# A nanobody against an antibiotic biosynthesis monooxygenase

The target was an antibiotic biosynthesis monooxygenase from the Terrabacteria group, possibly a single domain of it. The site lay along a helical stretch and an adjoining strand, where nonpolar side chains sat among arginines and other polar residues.

Target sequence: MGFRRAPLNDLYTHGRWVVKEGAQEKLRAAWQEFAEWTSENVPGAIPGQARLLEDLDDPRVFYSFGPWESLEAIAAWRANPGFQERIGRIREVLDSVETHTLRTVVAR

Starting nanobody: EVQLVESGGGQVETGGSLRLSCQASGSFSIINVMAWFRQRPGKEREFVATISIRRGSTTYGSSVKGRFTISRDNAKSTVYLQMNSLKPEDTAVYYCYAYYKLRDSWGQGTQVTVSS

This is the structural model for those sequences.
């Protein structure tokens, strides 16, 4: 076993987003602006690696993942006034949302 | 909406200790994390410490690690910040913060003043 992947980021934020009927494009657009703002304005966000994924089994469900350098960076991100401004707009198109802060426990 | 009330601020000499408290209203069980931030004179608000409510795991800002300890008492819906070995640069308004389901709540802040 000669090769090991370089360590990836240890920390991720994750969301499960359930949109109101017909609001899929609104979520995509608002989430993209939020991710771009995060990358440009929030220290410790890792650029280019955030994803919003659609659930192919349920057209109202989306999943997001974003890697982070530290828990401090995540806390500062969530506390940034720009976070609440953008999340407020996203909430308007949601029926529900669930979020997690995750640590990698297996990587290959 | 979760409301947060801080207490325990005050004036202390360099090298002294203070313990801040932050009591959350409503359901502590919906809160993902609680944290302390501070705003020093003339500076932007900065991260101090955070604690996961369910796991109890903690993280600290580099300027306070080893001197400050965040903890929780879930039965009282309260988090604490034990501040030891205080320095004049720790003088700030300290704000309690809660994050729950993409929402946040902030306390009104409590002043900590560390004299030379």
């Amino acid at each position: 076993m000669g090769f090991r992947r370089a360590p990836l980021n240890d920390l991720y934020t994750h969301g499960r987003w359930v949109v109101k009927e017909g609001a899929q494009e609104k979520l995509r657009a608002a989430w993209q602006e939020f991710a771009e703002w995060t990358s440009e304005n929030v220290p410790g966000a890792i650029p280019g690696q955030a994803r919003l994924l659609e659930d192919l089994d349920d057209p109202r469900v989306f999943y997001s993942f974003g890697p982070w350098e530290s828990l401090e960076a995540i806390a500062a991100w969530r506390a940034n006034p720009g976070f609440q401004e953008r999340i407020g707009r996203i909430r308007e198109v949601l029926d529900s949302v669930e979020t997690h802060t995750l640590r990698t426990v297996v990587a290959r | 909406e979760v409301q947060l009330v801080e207490s325990g601020g005050g004036q202390v000499e360099t090298g002294g200790s203070l313990r801040l408290s932050c009591q959350a209203s409503g359901s502590f069980s919906i809160i993902n994390v609680m944290a302390w931030f501070r705003q020093r004179p003339g500076k932007e608000r900065e991260f101090v410490a955070t604690i996961s409510i369910r796991r109890g795991s903690t993280t600290y800002g580099s300027s306070v690690k080893g001197r400050f300890t965040i903890s929780r008492d879930n039965a009282k819906s309260t988090v604490y910040l034990q501040m030891n070995s205080l320095k004049p640069e720790d003088t700030a308004v300290y704000y309690c913060y809660a994050y729950y389901k993409l929402r946040d709540s902030w306390g009104q802040g409590t002043q900590v003043t560390v004299s030379s």

Residues are numbered sequentially along each chain, without an antibody numbering scheme. All structures and outcomes here were computed rather than measured, and real binding may differ.

At the start, the binder's CDR3 made most of the contacts, reaching from target Arg78 across to target Val97 and Thr99. Framework residues Phe37, Phe47 and Trp106 together covered target Glu72, Ala75 and Ala79. Each design mutated the best binder so far, called the incumbent, and was compared with it.

## Leucine 102 to tyrosine

For leucine 102 to tyrosine, the model indicated greatly impaired binding. In CDR3, Leu102 had nestled among target Trp17, Phe83, Ile87, Val97 and Thr99, with a backbone hydrogen bond to Gln84. The variant could not be placed reliably, perhaps because this largely nonpolar pocket did not suit a hydroxyl-bearing ring.

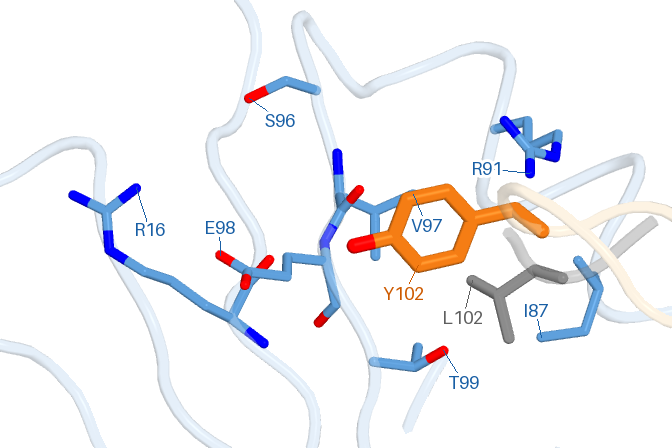
Leucine 102 (gray) to tyrosine (orange), overlaid on the earlier pose, with target residues including Ile87, Val97 and Thr99 in blue. These views use one predicted model apiece and draw its polar contacts as dashes; the description keeps to bonds found in a majority of the models.

## Tyrosine 99 to isoleucine and arginine 103 to leucine

With tyrosine 99 to isoleucine and arginine 103 to leucine, predicted affinity declined sharply. In CDR3, Tyr99 had rested against target Arg78 and Phe83 and hydrogen-bonded to target Thr99, while binder Arg103 lay against target Arg91. No dependable complex emerged, and the two effects could not be separated.

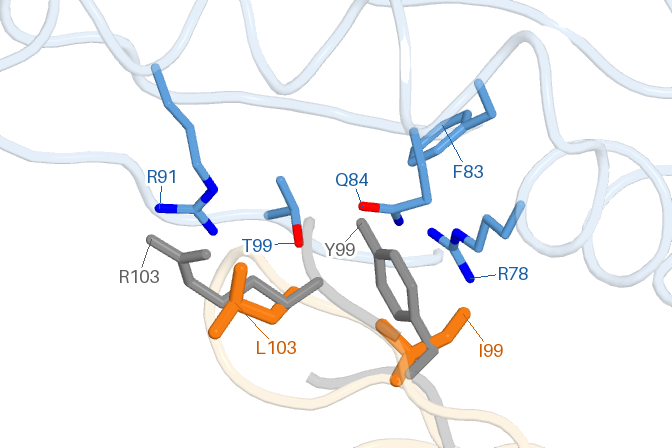
Tyrosine 99 to isoleucine and arginine 103 to leucine, overlaid on the earlier pose near target Arg78, Phe83 and Arg91.

## Arginine 103 to phenylalanine and aspartate 104 to glycine

Modelled binding improved under arginine 103 to phenylalanine and aspartate 104 to glycine, and this design became the incumbent. Phe103 kept the contact with target Arg91 without setting one positive charge beside another. Asp104 had leaned on target Gln84, whereas Gly104 hydrogen-bonded to it through the backbone. Either change, or both, could have supplied the gain.

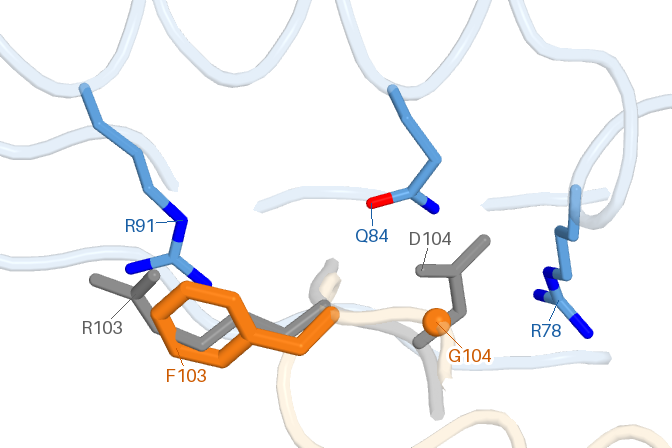
Arginine 103 to phenylalanine and aspartate 104 to glycine, with target Arg78, Gln84 and Arg91.

## Threonine 59 to asparagine

The complex bearing threonine 59 to asparagine was predicted to be about as tight as the incumbent's. Both side chains touched target Leu71 from CDR2, so exchanging these small polar residues apparently mattered little. Thr59 stayed.

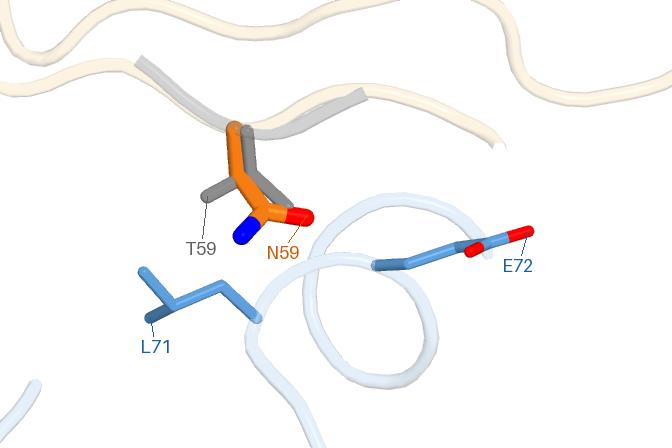
Threonine 59 to asparagine, beside target Leu71 and Glu72.

## Tyrosine 97 to methionine

The computed result for tyrosine 97 to methionine was impaired binding. This CDR3 position still met target Arg78 and Ala79 but lost its hydrogen bond to the Arg78 backbone, and binder Leu102 lost contact with target Phe83. A flexible chain may have supported the loop less well than a rigid ring.

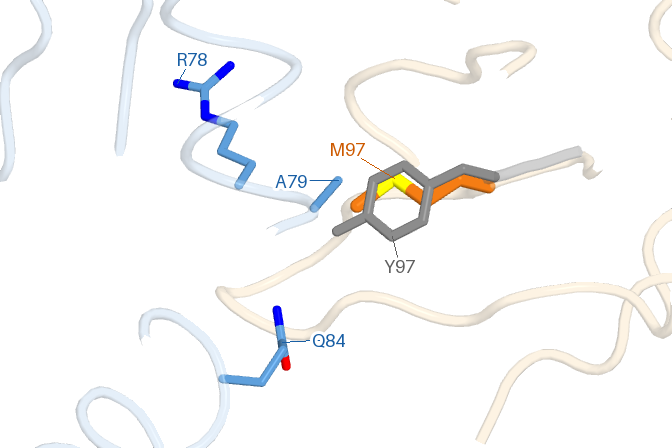
Tyrosine 97 to methionine, with target Arg78, Ala79 and Gln84.

## Tyrosine 99 to glutamate and phenylalanine 103 to asparagine

For tyrosine 99 to glutamate with phenylalanine 103 to asparagine, expected affinity fell steeply. The rings that had covered target Arg78, Phe83 and Arg91 were gone, and the binder's placement became uncertain. Any attraction between glutamate and the target's arginines seemingly failed to compensate.

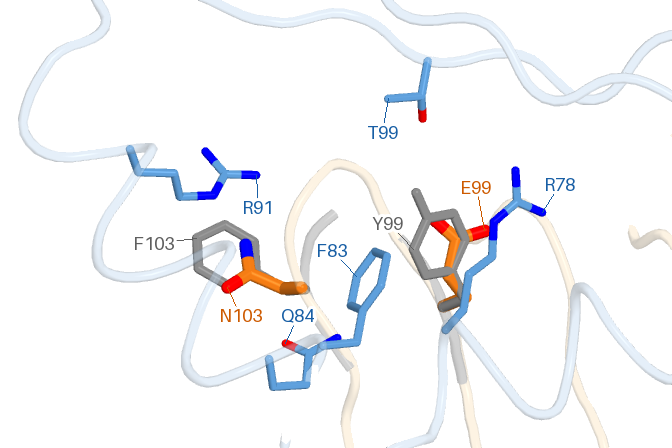
Tyrosine 99 to glutamate and phenylalanine 103 to asparagine, overlaid on the earlier pose near target Arg78, Phe83 and Arg91.

## Tyrosine 99 to leucine

Predicted binding was severely impaired by tyrosine 99 to leucine. This mutation alone left no trustworthy pose. Leucine is hydrophobic, so the result suggested that greasiness was insufficient against target Arg78 and Phe83, and that the flat ring, its hydrogen bond to target Thr99, or both mattered.

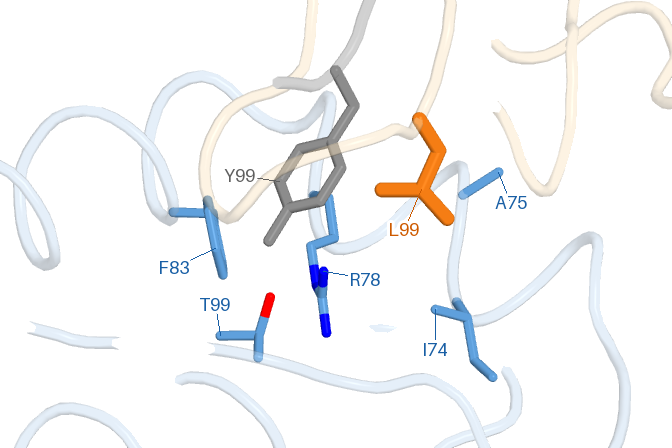
Tyrosine 99 to leucine, with target Arg78, Phe83 and Thr99.

## Tyrosine 99 to aspartate and phenylalanine 103 to tryptophan

The complex with tyrosine 99 to aspartate and phenylalanine 103 to tryptophan was modelled as far looser than the incumbent's. Its contacts could not be assigned with confidence. A short, charged aspartate was probably a poor neighbour for target Phe83, and a larger ring at the position facing target Arg91 did not rescue the design.

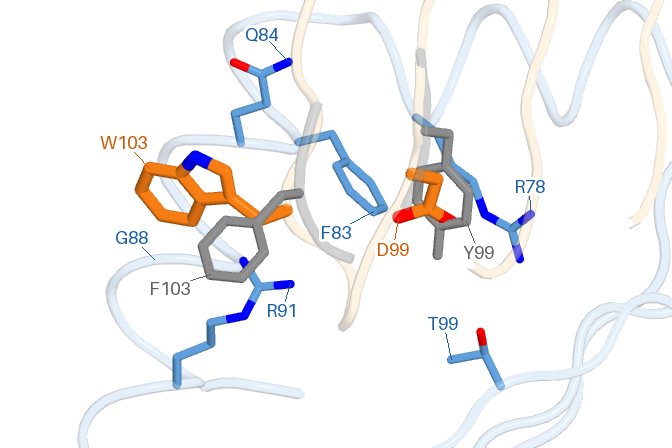
Tyrosine 99 to aspartate and phenylalanine 103 to tryptophan, with target Arg78, Phe83 and Arg91.

## Leucine 102 to valine and phenylalanine 103 to serine

For leucine 102 to valine with phenylalanine 103 to serine, the model reported essentially unaltered binding. Val102 still reached target Phe83, Ile87, Val97 and Thr99, though the backbone bond to Gln84 disappeared. Ser103 replaced packing against target Arg91 with a hydrogen bond. Gains and losses may have cancelled, and neither mutation was kept.

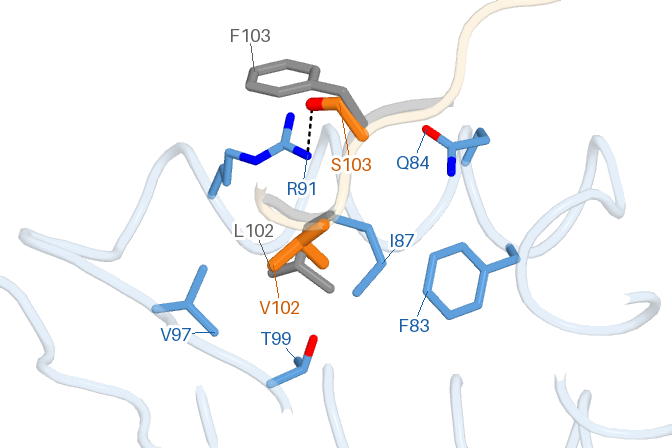
Leucine 102 to valine and phenylalanine 103 to serine, with target Ile87, Arg91 and Val97.

## Glycine 104 to alanine

With glycine 104 to alanine, computed affinity declined. The backbone hydrogen bond to target Gln84 gave way to simple packing. Even a methyl group may have obstructed the close approach or backbone shape that glycine allowed.

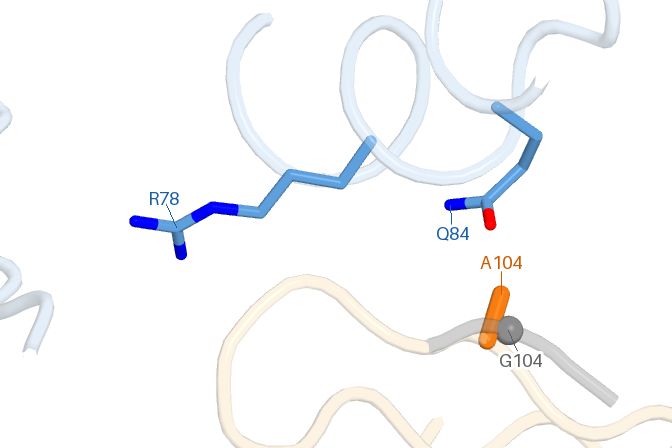
Glycine 104 to alanine, near target Arg78 and Gln84.

## Tyrosine 97 to phenylalanine

Binding under tyrosine 97 to phenylalanine was predicted to improve, and the mutation was carried forward. Phe97 stayed against target Arg78 and Ala79 while giving up the hydrogen bond to the Arg78 backbone. Methionine had lost the same bond and fared worse, which pointed to the ring as the useful part of tyrosine. A hydroxyl at an interface does not always repay the cost of leaving water.

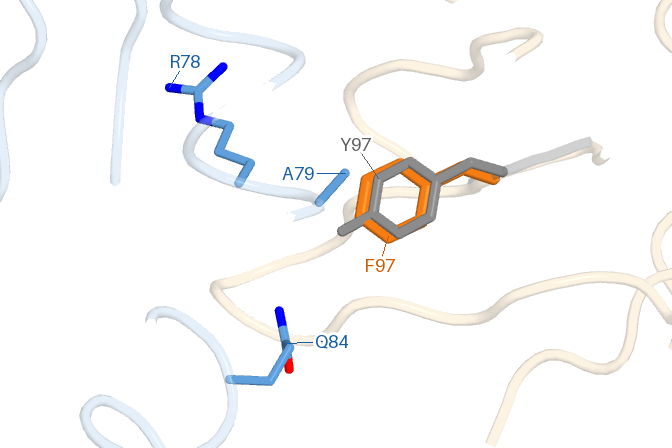
Tyrosine 97 to phenylalanine, with target Arg78, Ala79 and Gln84.

## Tyrosine 99 to phenylalanine and leucine 102 to phenylalanine

The complex carrying tyrosine 99 to phenylalanine and leucine 102 to phenylalanine was expected to be about as tight as before, so the incumbent stood. Phe99 retained target Arg78 and Phe83 and touched target Thr99 without a hydrogen bond. Phe102 kept leucine's neighbours and added target Glu98. In this pairing at least, the ring at binder position 99 appeared sufficient without its hydroxyl.

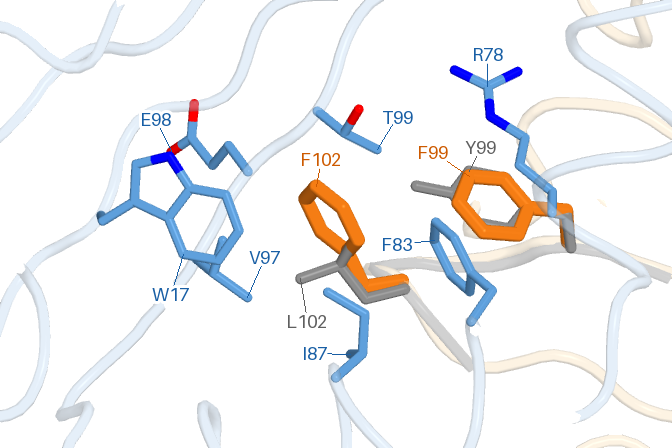
Tyrosine 99 and leucine 102, each to phenylalanine, with target Trp17, Arg78, Phe83 and Glu98.

## Glycine 104 to lysine

The prediction for glycine 104 to lysine was heavily impaired binding. Glycine's backbone had bonded to target Gln84, whereas the variant had no reliable pose. As with alanine, crowding was a plausible cause, perhaps worsened by positive charge near the target's arginines.

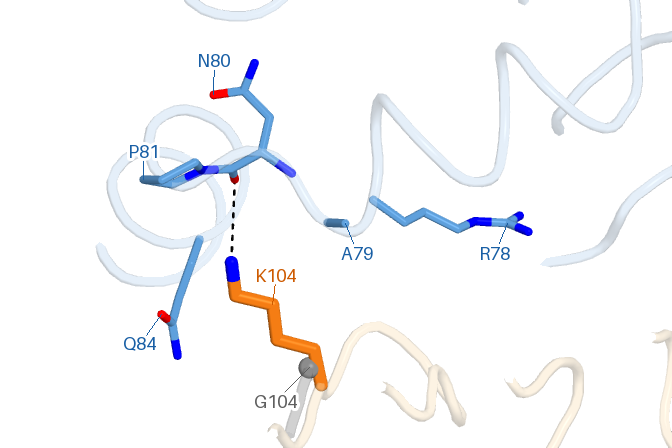
Glycine 104 to lysine, with target Arg78, Pro81 and Gln84.

## Lysine 101 to glycine

For lysine 101 to glycine, modelled affinity held steady. This CDR3 residue bonded to target Arg91 through its backbone, and glycine did the same, suggesting that the side chain contributed little. The incumbent was unchanged.

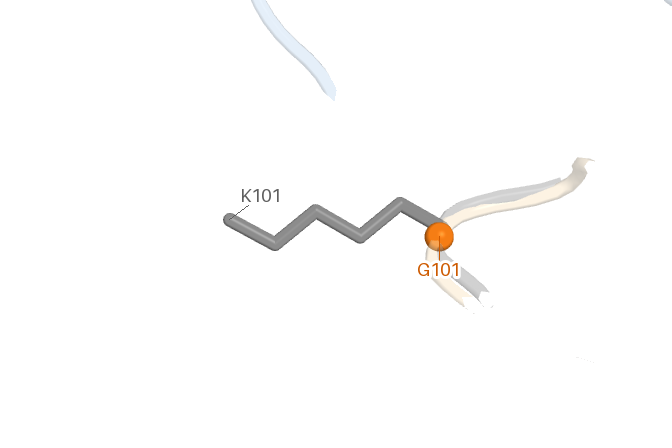
Lysine 101 to glycine, with no target residue near enough to be drawn.

## Leucine 102 to histidine

Computed binding was greatly weakened by leucine 102 to histidine. No convincing arrangement replaced leucine's fit among target Trp17, Phe83, Ile87 and Val97. Histidine and tyrosine had now both fared badly where phenylalanine, in a double mutant, was tolerated, implicating polarity more than size.

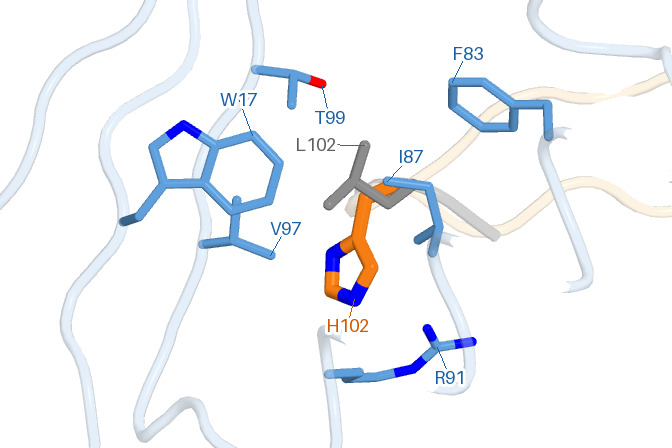
Leucine 102 to histidine, with target Trp17, Phe83, Ile87 and Val97.

## Tyrosine 99 to glutamine and phenylalanine 103 to glutamine

With tyrosine 99 to glutamine and phenylalanine 103 to glutamine, the predicted complex was much looser. Flexible amides replaced the rings that had met target Arg78, Phe83 and Arg91, and the pose was left in doubt, as in every earlier design without an aromatic residue at binder position 99.

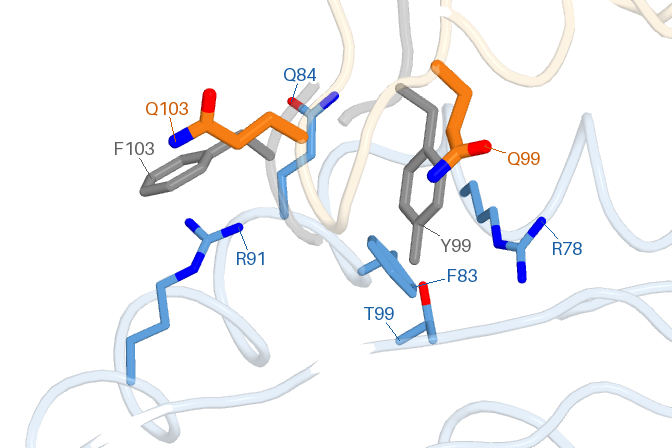
Tyrosine 99 and phenylalanine 103, each to glutamine, with target Arg78, Phe83 and Arg91.

## Phenylalanine 103 to aspartate

For phenylalanine 103 to aspartate, the model indicated impaired binding. Asp103 formed a salt bridge with target Arg91, so the contacts alone did not explain the loss. Charge pairs exposed to water often yield little, and this one may have been worth less than a ring lying against the arginine.

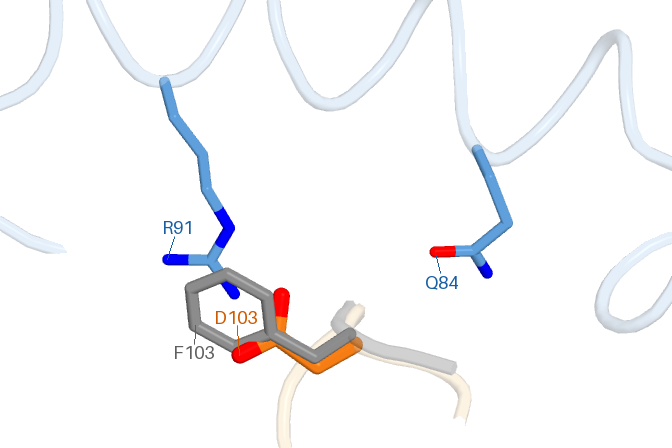
Phenylalanine 103 to aspartate, with target Gln84 and Arg91.

## Lysine 101 to glycine and leucine 102 to alanine

With lysine 101 to glycine and leucine 102 to alanine, predicted affinity improved, and both mutations entered the incumbent. Gly101 lost the backbone bond to target Arg91 and only grazed target Val97. Ala102 exchanged leucine's packing for glancing contact with target Phe83, Gln84, Ile87, Arg91, Val97 and Thr99.

The glycine mutation had been neutral alone, so the gain seemed to need alanine, by itself or in combination. The sparser contacts did not account for it, though a slimmer loop might have settled more easily.

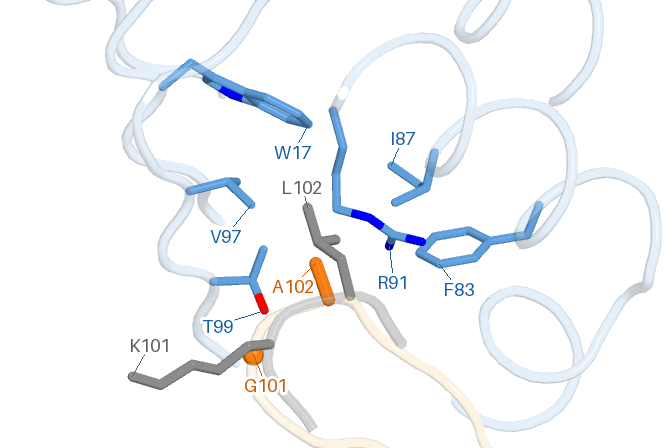
Lysine 101 to glycine and leucine 102 to alanine, with target Phe83, Ile87, Arg91 and Val97.

## Serine 57 to leucine

Modelled binding improved under serine 57 to leucine, and the mutation was kept. In CDR2, Ser57 had made no lasting contact with the target. Leu57 reached target Leu71, which binder Thr59 also touched, probably burying more nonpolar surface at that end of the site.

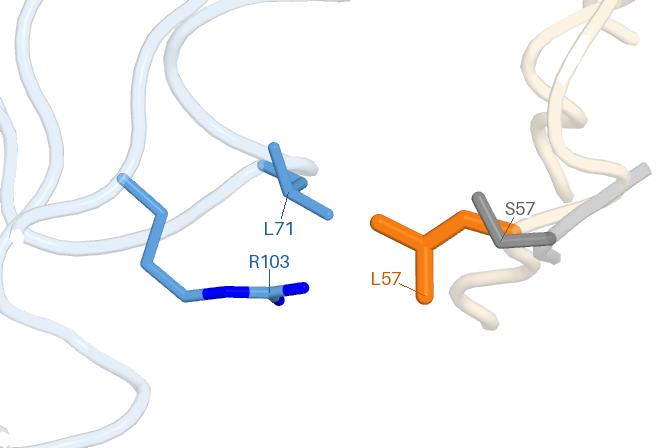
Serine 57 to leucine, with the target's Leu71 and Arg103.

## The final design and what the predictions favored

The design with Leu57 was the best overall, and was predicted to bind far better than the start. It combined serine 57 to leucine, tyrosine 97 to phenylalanine, lysine 101 to glycine, leucine 102 to alanine, arginine 103 to phenylalanine and aspartate 104 to glycine. Its interface was modelled with confidence, and the Gly101 backbone again bonded to target Arg91.

Final sequence: EVQLVESGGGQVETGGSLRLSCQASGSFSIINVMAWFRQRPGKEREFVATISIRRGLTTYGSSVKGRFTISRDNAKSTVYLQMNSLKPEDTAVYYCFAYYGAFGSWGQGTQVTVSS

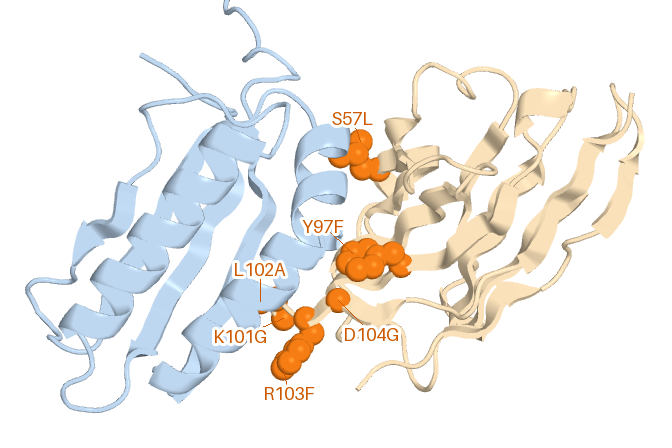
The whole final complex, with the target pale blue, the binder pale orange and side chains that differ from the start as orange spheres.

The predictions favored a binder that laid aromatic rings against the target's arginines and their nonpolar neighbours: Phe97 on target Arg78 and Ala79, tyrosine or possibly phenylalanine at 99 on target Arg78 and Phe83, and Phe103 on target Arg91. They also favored glycine at 104, offering its backbone to target Gln84, and leucine at 57, against target Leu71. Binder position 102 accepted nonpolar residues of several sizes and did best as alanine beside Gly101. Framework Phe37, Phe47 and Trp106 covered the target's alanine-rich helix but were never varied.

The predictions argued against removing the binder's ring at 99, putting a polar ring at 102, adding a side chain at 104 or using methionine at 97. Despite the site's arginines, no design that introduced an acidic residue was predicted to bind better, even when a salt bridge formed.